User: What surface does this antibody Fv cover on its target, a bacterial plasmid stabilization protein?

Target: MLVEYERSFLRDIKAIKDRNIKKDLENLILHVKKADSLHEIGQLKKISGYKDYYRIRIRNYRIGIKLKGETLIFIRVLPRKDIYRYFP

Starting Fv: VH: EVQLQQSGPELVKPGASVKISCKASGYTFTEYSMNWVKQSPEKSLEWIGEMDTDDGDTTYNQNFKAKATLTVDQSSSTAYMQLKSLTSEDSAVYYCARIYIGEDSSNYRGMDVWGTGTTVTVSS VL: DIQMTQSPASLSASVGATVTITCRTSENVNNNIAWYQQRQGKSPQLLVYAADKLEDGVPSRFSGSGSGTQYSLKINSLQSEDVARYYCQHYYLNVITFGGGTQLEIK

Backbone model:
Amino acid sequence: MLVEYERSFLRDIKAIKDRNIKKDLENLILHVKKADSLHEIGQLKKISGYKDYYRIRIRNYRIGIKLKGETLIFIRVLPRKDIYRYFP
Amino acid sequence: EVQLQQSGPELVKPGASVKISCKASGYTFTEYSMNWVKQSPEKSLEWIGEMDTDDGDTTYNQNFKAKATLTVDQSSSTAYMQLKSLTSEDSAVYYCARIYIGEDSSNYRGMDVWGTGTTVTVSS
Amino acid sequence: DIQMTQSPASLSASVGATVTITCRTSENVNNNIAWYQQRQGKSPQLLVYAADKLEDGVPSRFSGSGSGTQYSLKINSLQSEDVARYYCQHYYLNVITFGGGTQLEIK
Repeated sequence: MLVEYERSFLRDIKAIKDRNIKKDLENLILHVKKADSLHEIGQLKKISGYKDYYRIRIRNYRIGIKLKGETLIFIRVLPRKDIYRYFP
Repeated sequence: EVQLQQSGPELVKPGASVKISCKASGYTFTEYSMNWVKQSPEKSLEWIGEMDTDDGDTTYNQNFKAKATLTVDQSSSTAYMQLKSLTSEDSAVYYCARIYIGEDSSNYRGMDVWGTGTTVTVSS
Repeated sequence: DIQMTQSPASLSASVGATVTITCRTSENVNNNIAWYQQRQGKSPQLLVYAADKLEDGVPSRFSGSGSGTQYSLKINSLQSEDVARYYCQHYYLNVITFGGGTQLEIK
């Protein structure tokens, strides 16, 4: 799968201080890139009420993603308590 | 003090459904995900799925997506797993187990507390 | 999915010996490895998490090590109470997989 990153996503990563969360996130992105189709990414869940918006869960973090054509756009990565204030 | 108390043994017929409970006590329920694990008679362990008890977000093992349904009742600090369309291959001991997913990363562990286990026996 | 291979499947050793159980993963799991002990008739118990961190109350003769795709549980000065089945587990990318298990016996 092709991936793109919004500036907000890159800023959110930079704010994460826990190196284990950062490593898990980097490896998740590599996993997504290797997938040939959306259904091979079992971690994706569609957000109810929004077309083409998805989330991935890592511990207490949520990753907000939009599907645009065949490209997954990483928009946010925030704690679960915060992400739904800013995403979608 | 931290306990995961599971419901008692189940003897059921093929084709039936069973719902296993896991009542948590002694800790903040929403700081931990609840996981379910199958132990076969051959002693292999298979992870069934994980539920974030705060927002209900669930991840299933692909092998169990058609078999298991995970739910939670926060008000009673109780997690549930329903198994449907039971066959003899579903005869096993089923465990719940918690994983810390809260804000304090120094508390990150594996499955640090396991439930008491629920034996399910599917017989004709 | 990330595959896990645990070896050996069974192990017999004398009291006082040192034993090592190995897990290999098909991909780097970034040290998201745990080890469990299950005594007969009991629930599993956490021994080691984050590859090399010992859970509180676990005897110091147990240790974990490894990185990347290869991880080990080591038991120094084996005791008779260490007879159990041992499992490795990864909890990486919201997917949890157990190794096949290792039955440890005293000879």

Expert: The heavy chain covers a basic patch that includes Lys45, Arg55, Arg57, Arg62, Arg80 and Lys81, while the light chain lies along the helix bearing Asp24, Asn27 and His31. Numbering is sequential within each chain, and residues without a chain label are the target's. All structures and binding changes here are computed predictions, not observations.

User: What does heavy-chain S106D do?

Expert: The serine has no steady contact. With aspartate the modelled interaction gets stronger, making this mutant the current lead. It rests against Asp18 and forms a backbone hydrogen bond to Arg59, which may outweigh the repulsion between the two acids.

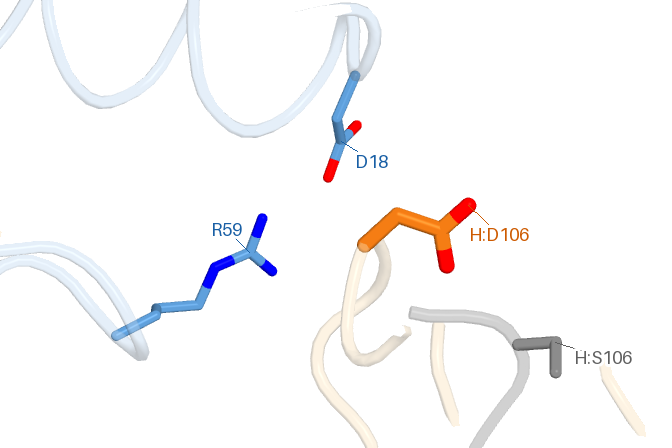
Heavy-chain S106D near Asp18 and Arg59, with the old binder overlaid on the new pose, the old side chain gray, the new orange and target residues blue. Throughout, dashed lines are the polar contacts of just the one model drawn; only those that persist from model to model count as bonds in the text.

User: And light-chain Y91W with N94D?

Expert: The tyrosine leans on Arg59; the asparagine touches Gln43 and hydrogen-bonds to Arg57's backbone. The modelled interaction gets weaker. Aspartate gains salt bridges to Arg55 and Arg57, but tryptophan finds no steady partner and heavy-chain Asp55 loses Arg62, so the losses apparently dominate.

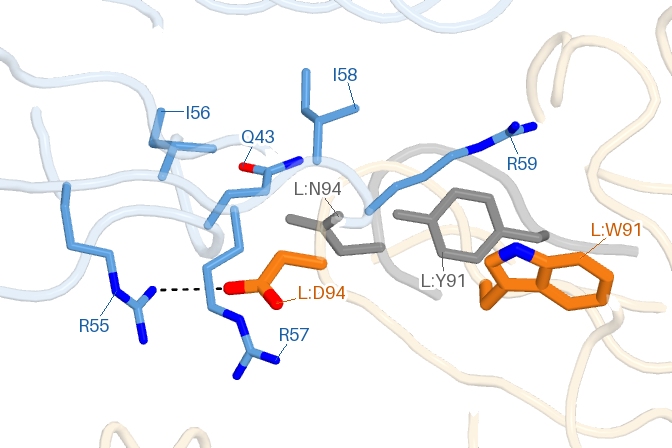
Light-chain Y91W and N94D with Gln43, Arg55, Arg57 and Arg59.

User: What about heavy-chain E50D and D54Y?

Expert: The original acids form salt bridges with Arg57 and Arg80, respectively. This pair strengthens the modelled interaction and joins the current lead. The shorter acid still reaches Arg57, while tyrosine lies against Arg80 and Lys81, whose long side chains plausibly suit a ring. Either swap could be responsible.

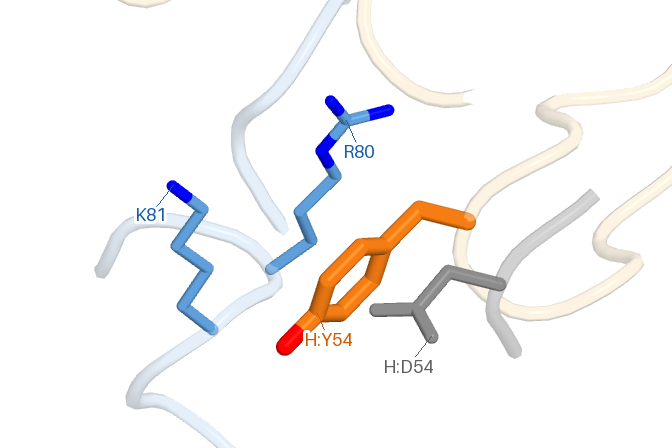
Heavy-chain D54Y beside Arg80 and Lys81.

User: How do heavy-chain D52G, Y54S and Y108Q fare?

Expert: The aspartate bridges Arg62 and Arg80, heavy-chain Tyr54 covers Arg80 and Lys81, and heavy-chain Tyr108 grazes Asn20 and Arg59. The modelled interaction becomes much weaker. None of the replacements makes more than a glancing contact, so the lost salt bridges and packing probably explain it.

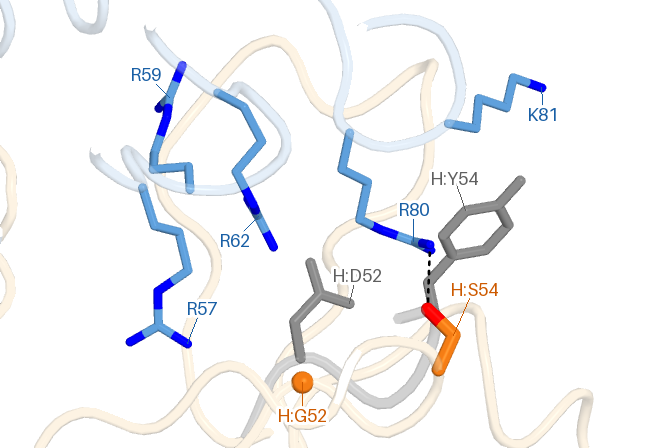
Heavy-chain D52G and Y54S with Arg62, Arg80 and Lys81.

User: Heavy-chain Y108F with light-chain Y91Q?

Expert: Both tyrosines brush Arg59, the first also Asn20 and the second Asp24. The modelled interaction is about the same, so the current lead stays. Phenylalanine skims Arg59 and glutamine has no steady contact, suggesting neither tyrosine contributes much.

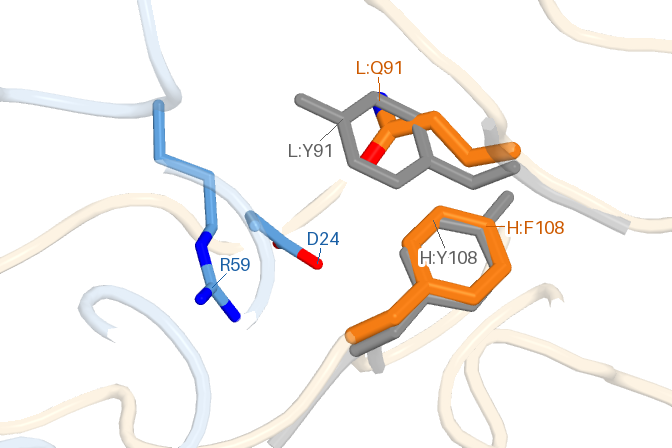
Heavy-chain Y108F and light-chain Y91Q with Asp24 and Arg59.

User: What happens with light-chain N94R?

Expert: The asparagine meets Gln43 and Arg57's backbone. Here the modelled interaction weakens sharply. Arginine keeps both contacts but brings its positive charge against Arg57, so repulsion is the likely cause.

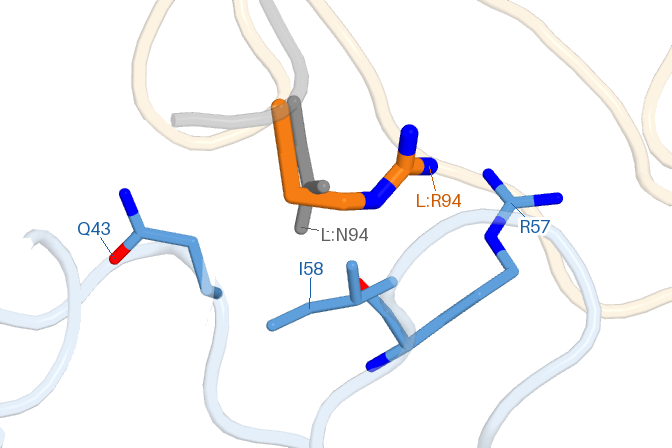
Light-chain N94R near Gln43, Arg57 and Ile58.

User: And heavy-chain D52N with light-chain Y91F?

Expert: The aspartate pairs with Arg62 and Arg80, while the tyrosine grazes Asp24 and Arg59. The modelled interaction is far weaker. No reliable pose emerges, so the new contacts are unknown, though removing the charge between two arginines is a plausible cause.

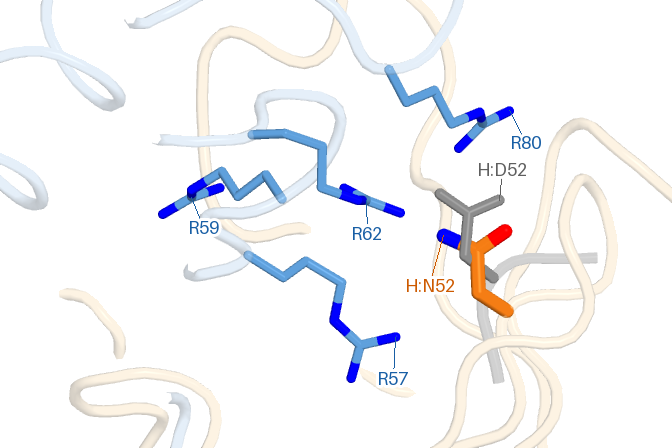
Heavy-chain D52N with Arg57, Arg59, Arg62 and Arg80.

User: What about heavy-chain D57W and Y108W plus light-chain N94T?

Expert: The aspartate bridges Lys45, Arg55 and Arg62, the tyrosine skims Asn20 and Arg59, and the asparagine contacts Gln43 and Arg57. The modelled interaction hardly changes, and the swaps are not kept. In a shifted pose, heavy-chain Trp57 spreads over the basic patch, heavy-chain Trp108 meets Asn20, Ile21, Asp24 and Arg59, and threonine makes only faint contacts. New packing may offset the lost salt bridges.

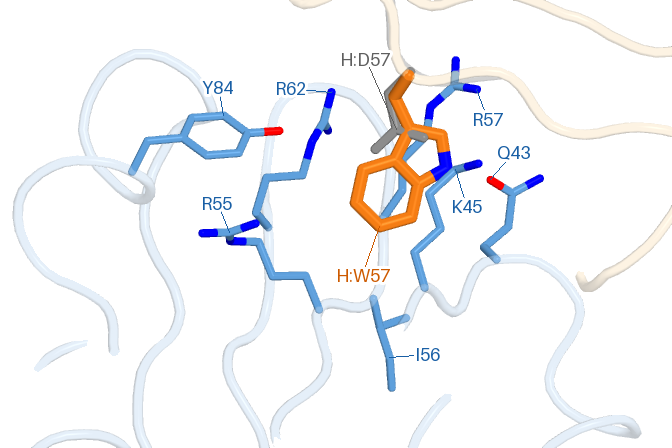
Heavy-chain D57W among Lys45, Arg55, Arg57 and Arg62.

User: Heavy-chain T58Q?

Expert: The threonine hydrogen-bonds to Lys45 through its backbone. The modelled interaction holds level, leaving the current lead in place. Glutamine makes the same bond, presumably because it needs no particular side chain.

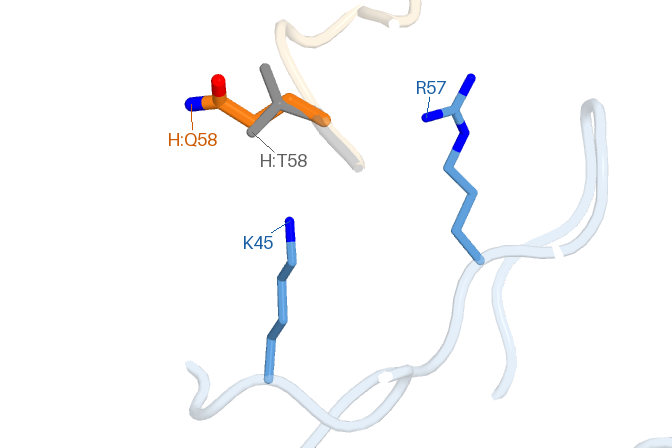
Heavy-chain T58Q beside Lys45 and Arg57.

User: How does heavy-chain D55Y do?

Expert: The aspartate forms a salt bridge with Arg62. A much weaker modelled interaction follows. Tyrosine settles against Arg59, Asn60 and Arg80, the pose shifts, and heavy-chain Tyr54 loses its packing. The ring seems to cost both a charge pair and its neighbour's fit.

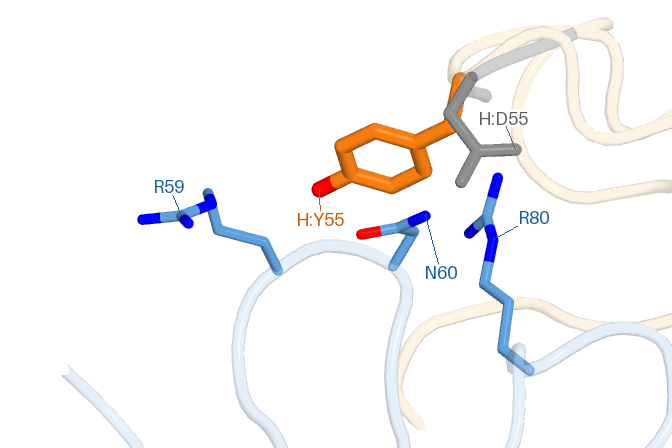
Heavy-chain D55Y with Arg59, Asn60 and Arg80, the old binder overlaid on the new pose.

User: And heavy-chain Y54D with light-chain N30I and N32L?

Expert: The tyrosine covers Arg80 and Lys81, light-chain Asn30 touches Lys23, and light-chain Asn32 hydrogen-bonds to Asp24. The modelled interaction weakens greatly, with no trustworthy pose to interpret. Losing the ring or placing greasy side chains beside charged ones could contribute.

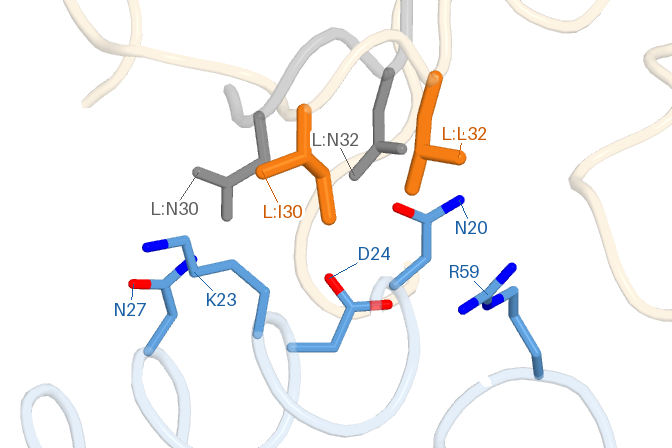
Light-chain N30I and N32L with Lys23, Asp24 and Asn27.

User: What of heavy-chain D50E and Y54E with light-chain N30D?

Expert: The aspartate pairs with Arg57, the tyrosine rests on Arg80 and Lys81, and the asparagine meets Lys23. This mutant's modelled interaction is much weaker. The glutamates bridge Arg57 and Arg80 and the new aspartate bonds to Asn27, but light-chain Asn32 loses Asp24. The missing ring or an added acid near Asp24 may be responsible.

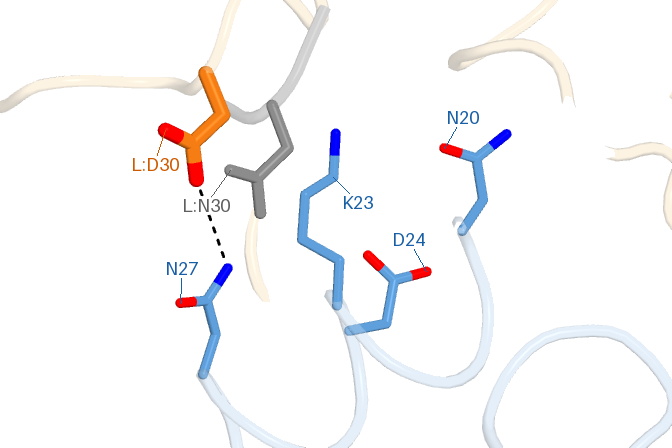
Light-chain N30D near Lys23, Asp24 and Asn27.

User: Heavy-chain Y108W with light-chain N32S and V95F?

Expert: The tyrosine brushes Asn20 and Arg59, the asparagine bonds to Asp24, and the valine has no steady partner. The modelled interaction gets stronger, and all three swaps enter the current lead. Tryptophan lies against Asn20, Ile21 and Arg59, phenylalanine covers Gly42 and Gln43, and serine makes no lasting contact. Heavy-chain Thr58, Tyr100 and Ile101 also gain backbone hydrogen bonds. These gains probably outweigh the lost Asp24 bond, though no single swap can be credited.

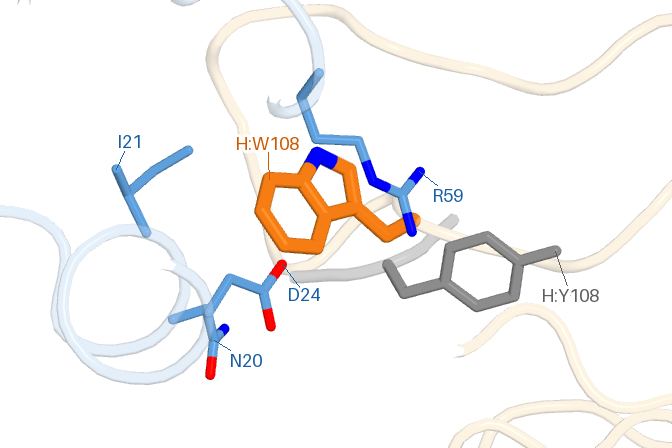
Heavy-chain Y108W with Asn20, Ile21, Asp24 and Arg59.

User: What does heavy-chain D52G do alone?

Expert: The aspartate still bridges Arg62 and Arg80. Without it, the modelled interaction gets far weaker. Glycine merely grazes Arg57, which points to those salt bridges as an anchor.

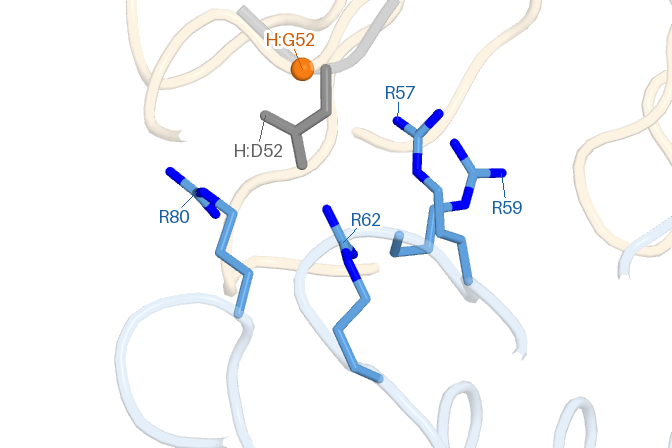
Heavy-chain D52G with Arg57, Arg62 and Arg80.

User: And heavy-chain Y100R?

Expert: The tyrosine's backbone hydrogen-bonds to Arg59. This swap weakens the modelled interaction. Arginine finds no steady contact, and heavy-chain Ile101 loses Arg59 and Asn60. A positive charge may unsettle this loop beside a basic surface.

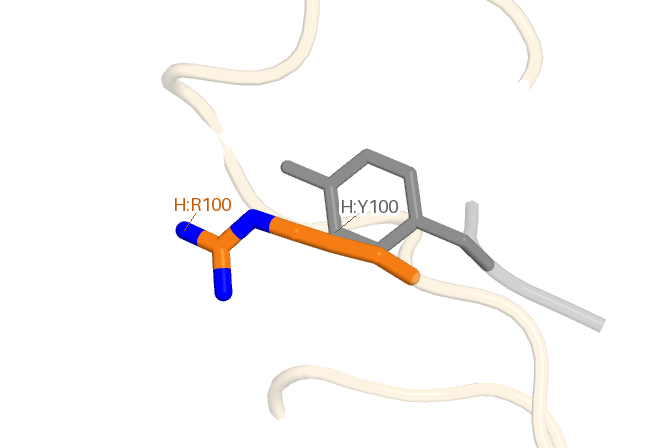
Heavy-chain Y100R, with no target residue close enough to draw.

User: Light-chain N94S?

Expert: In the current lead, the asparagine only brushes Arg57. The modelled interaction is essentially unchanged, and the swap is not kept. Serine skims Arg57, Ile58 and Arg59, apparently trading one marginal fit for another.

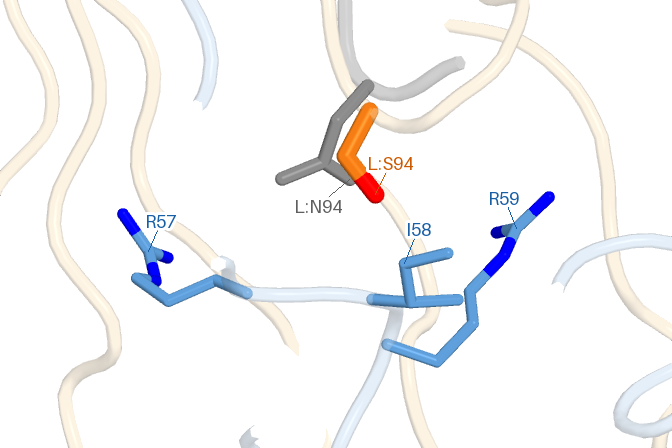
Light-chain N94S near Arg57, Ile58 and Arg59.

User: What about heavy-chain D57K with light-chain N30T and F95L?

Expert: The aspartate pairs with Lys45, Arg55 and Arg62, the asparagine grazes Asn27, and the phenylalanine covers Gly42 and Gln43. The modelled interaction becomes much weaker, and no dependable pose is found. Lysine is probably repelled by the basic patch, although the other swaps may contribute.

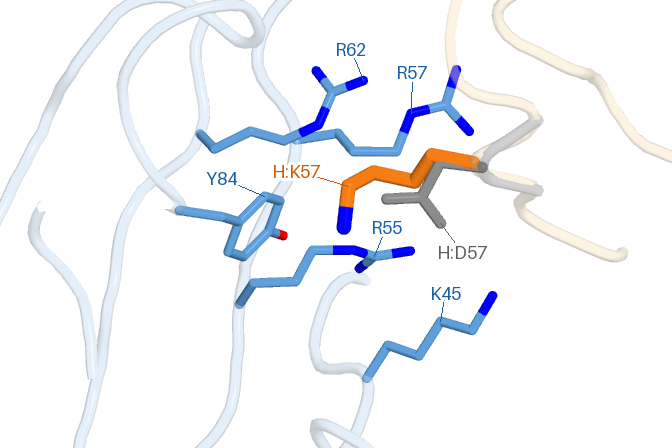
Heavy-chain D57K with Lys45, Arg55, Arg57 and Arg62, the mutant overlaid on the earlier design's pose.

User: Which design comes out best overall?

Expert: The one carrying heavy-chain E50D, D54Y, S106D and Y108W with light-chain N32S and V95F. Its modelled interaction is much stronger than the starting Fv's, and its interface is confidently predicted.

Final Fv: VH: EVQLQQSGPELVKPGASVKISCKASGYTFTEYSMNWVKQSPEKSLEWIGDMDTYDGDTTYNQNFKAKATLTVDQSSSTAYMQLKSLTSEDSAVYYCARIYIGEDSDNWRGMDVWGTGTTVTVSS VL: DIQMTQSPASLSASVGATVTITCRTSENVNNSIAWYQQRQGKSPQLLVYAADKLEDGVPSRFSGSGSGTQYSLKINSLQSEDVARYYCQHYYLNFITFGGGTQLEIK

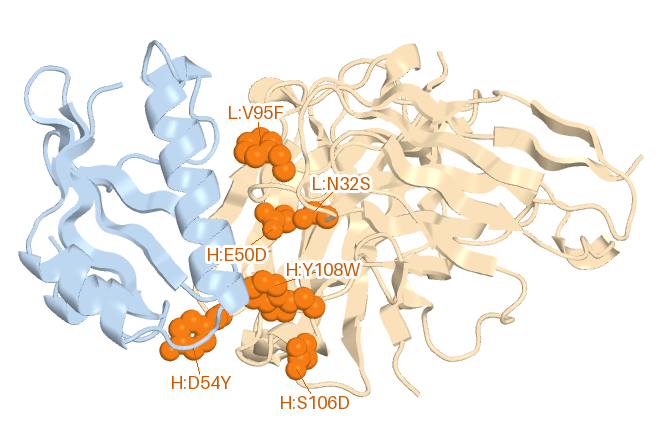
The final complex, target pale blue and binder pale orange, with side chains that differ from the start as orange spheres.

User: So what does this target want from a binder?

Expert: The predictions favor acids facing the basic patch, most clearly heavy-chain Asp52 and Asp55, supported by heavy-chain Asp50 and Asp57. The last can give way to tryptophan in one combination, without net gain.

Around those acids they favor aromatic packing: heavy-chain Tyr54 on Arg80 and Lys81, heavy-chain Trp108 on Asn20, Ile21 and Arg59, and light-chain Phe95 on Gly42 and Gln43, though each arrives alongside other swaps. They also prefer heavy-chain Asp106 to serine, and retaining heavy-chain Tyr100.

They disfavor removing the charge at heavy-chain 52, placing tyrosine at heavy-chain 55, and adding positive charge at light-chain 94, heavy-chain 100 or, probably, heavy-chain 57. Extra acids are no guarantee, since a mutant can gain salt bridges and still be predicted to bind more weakly.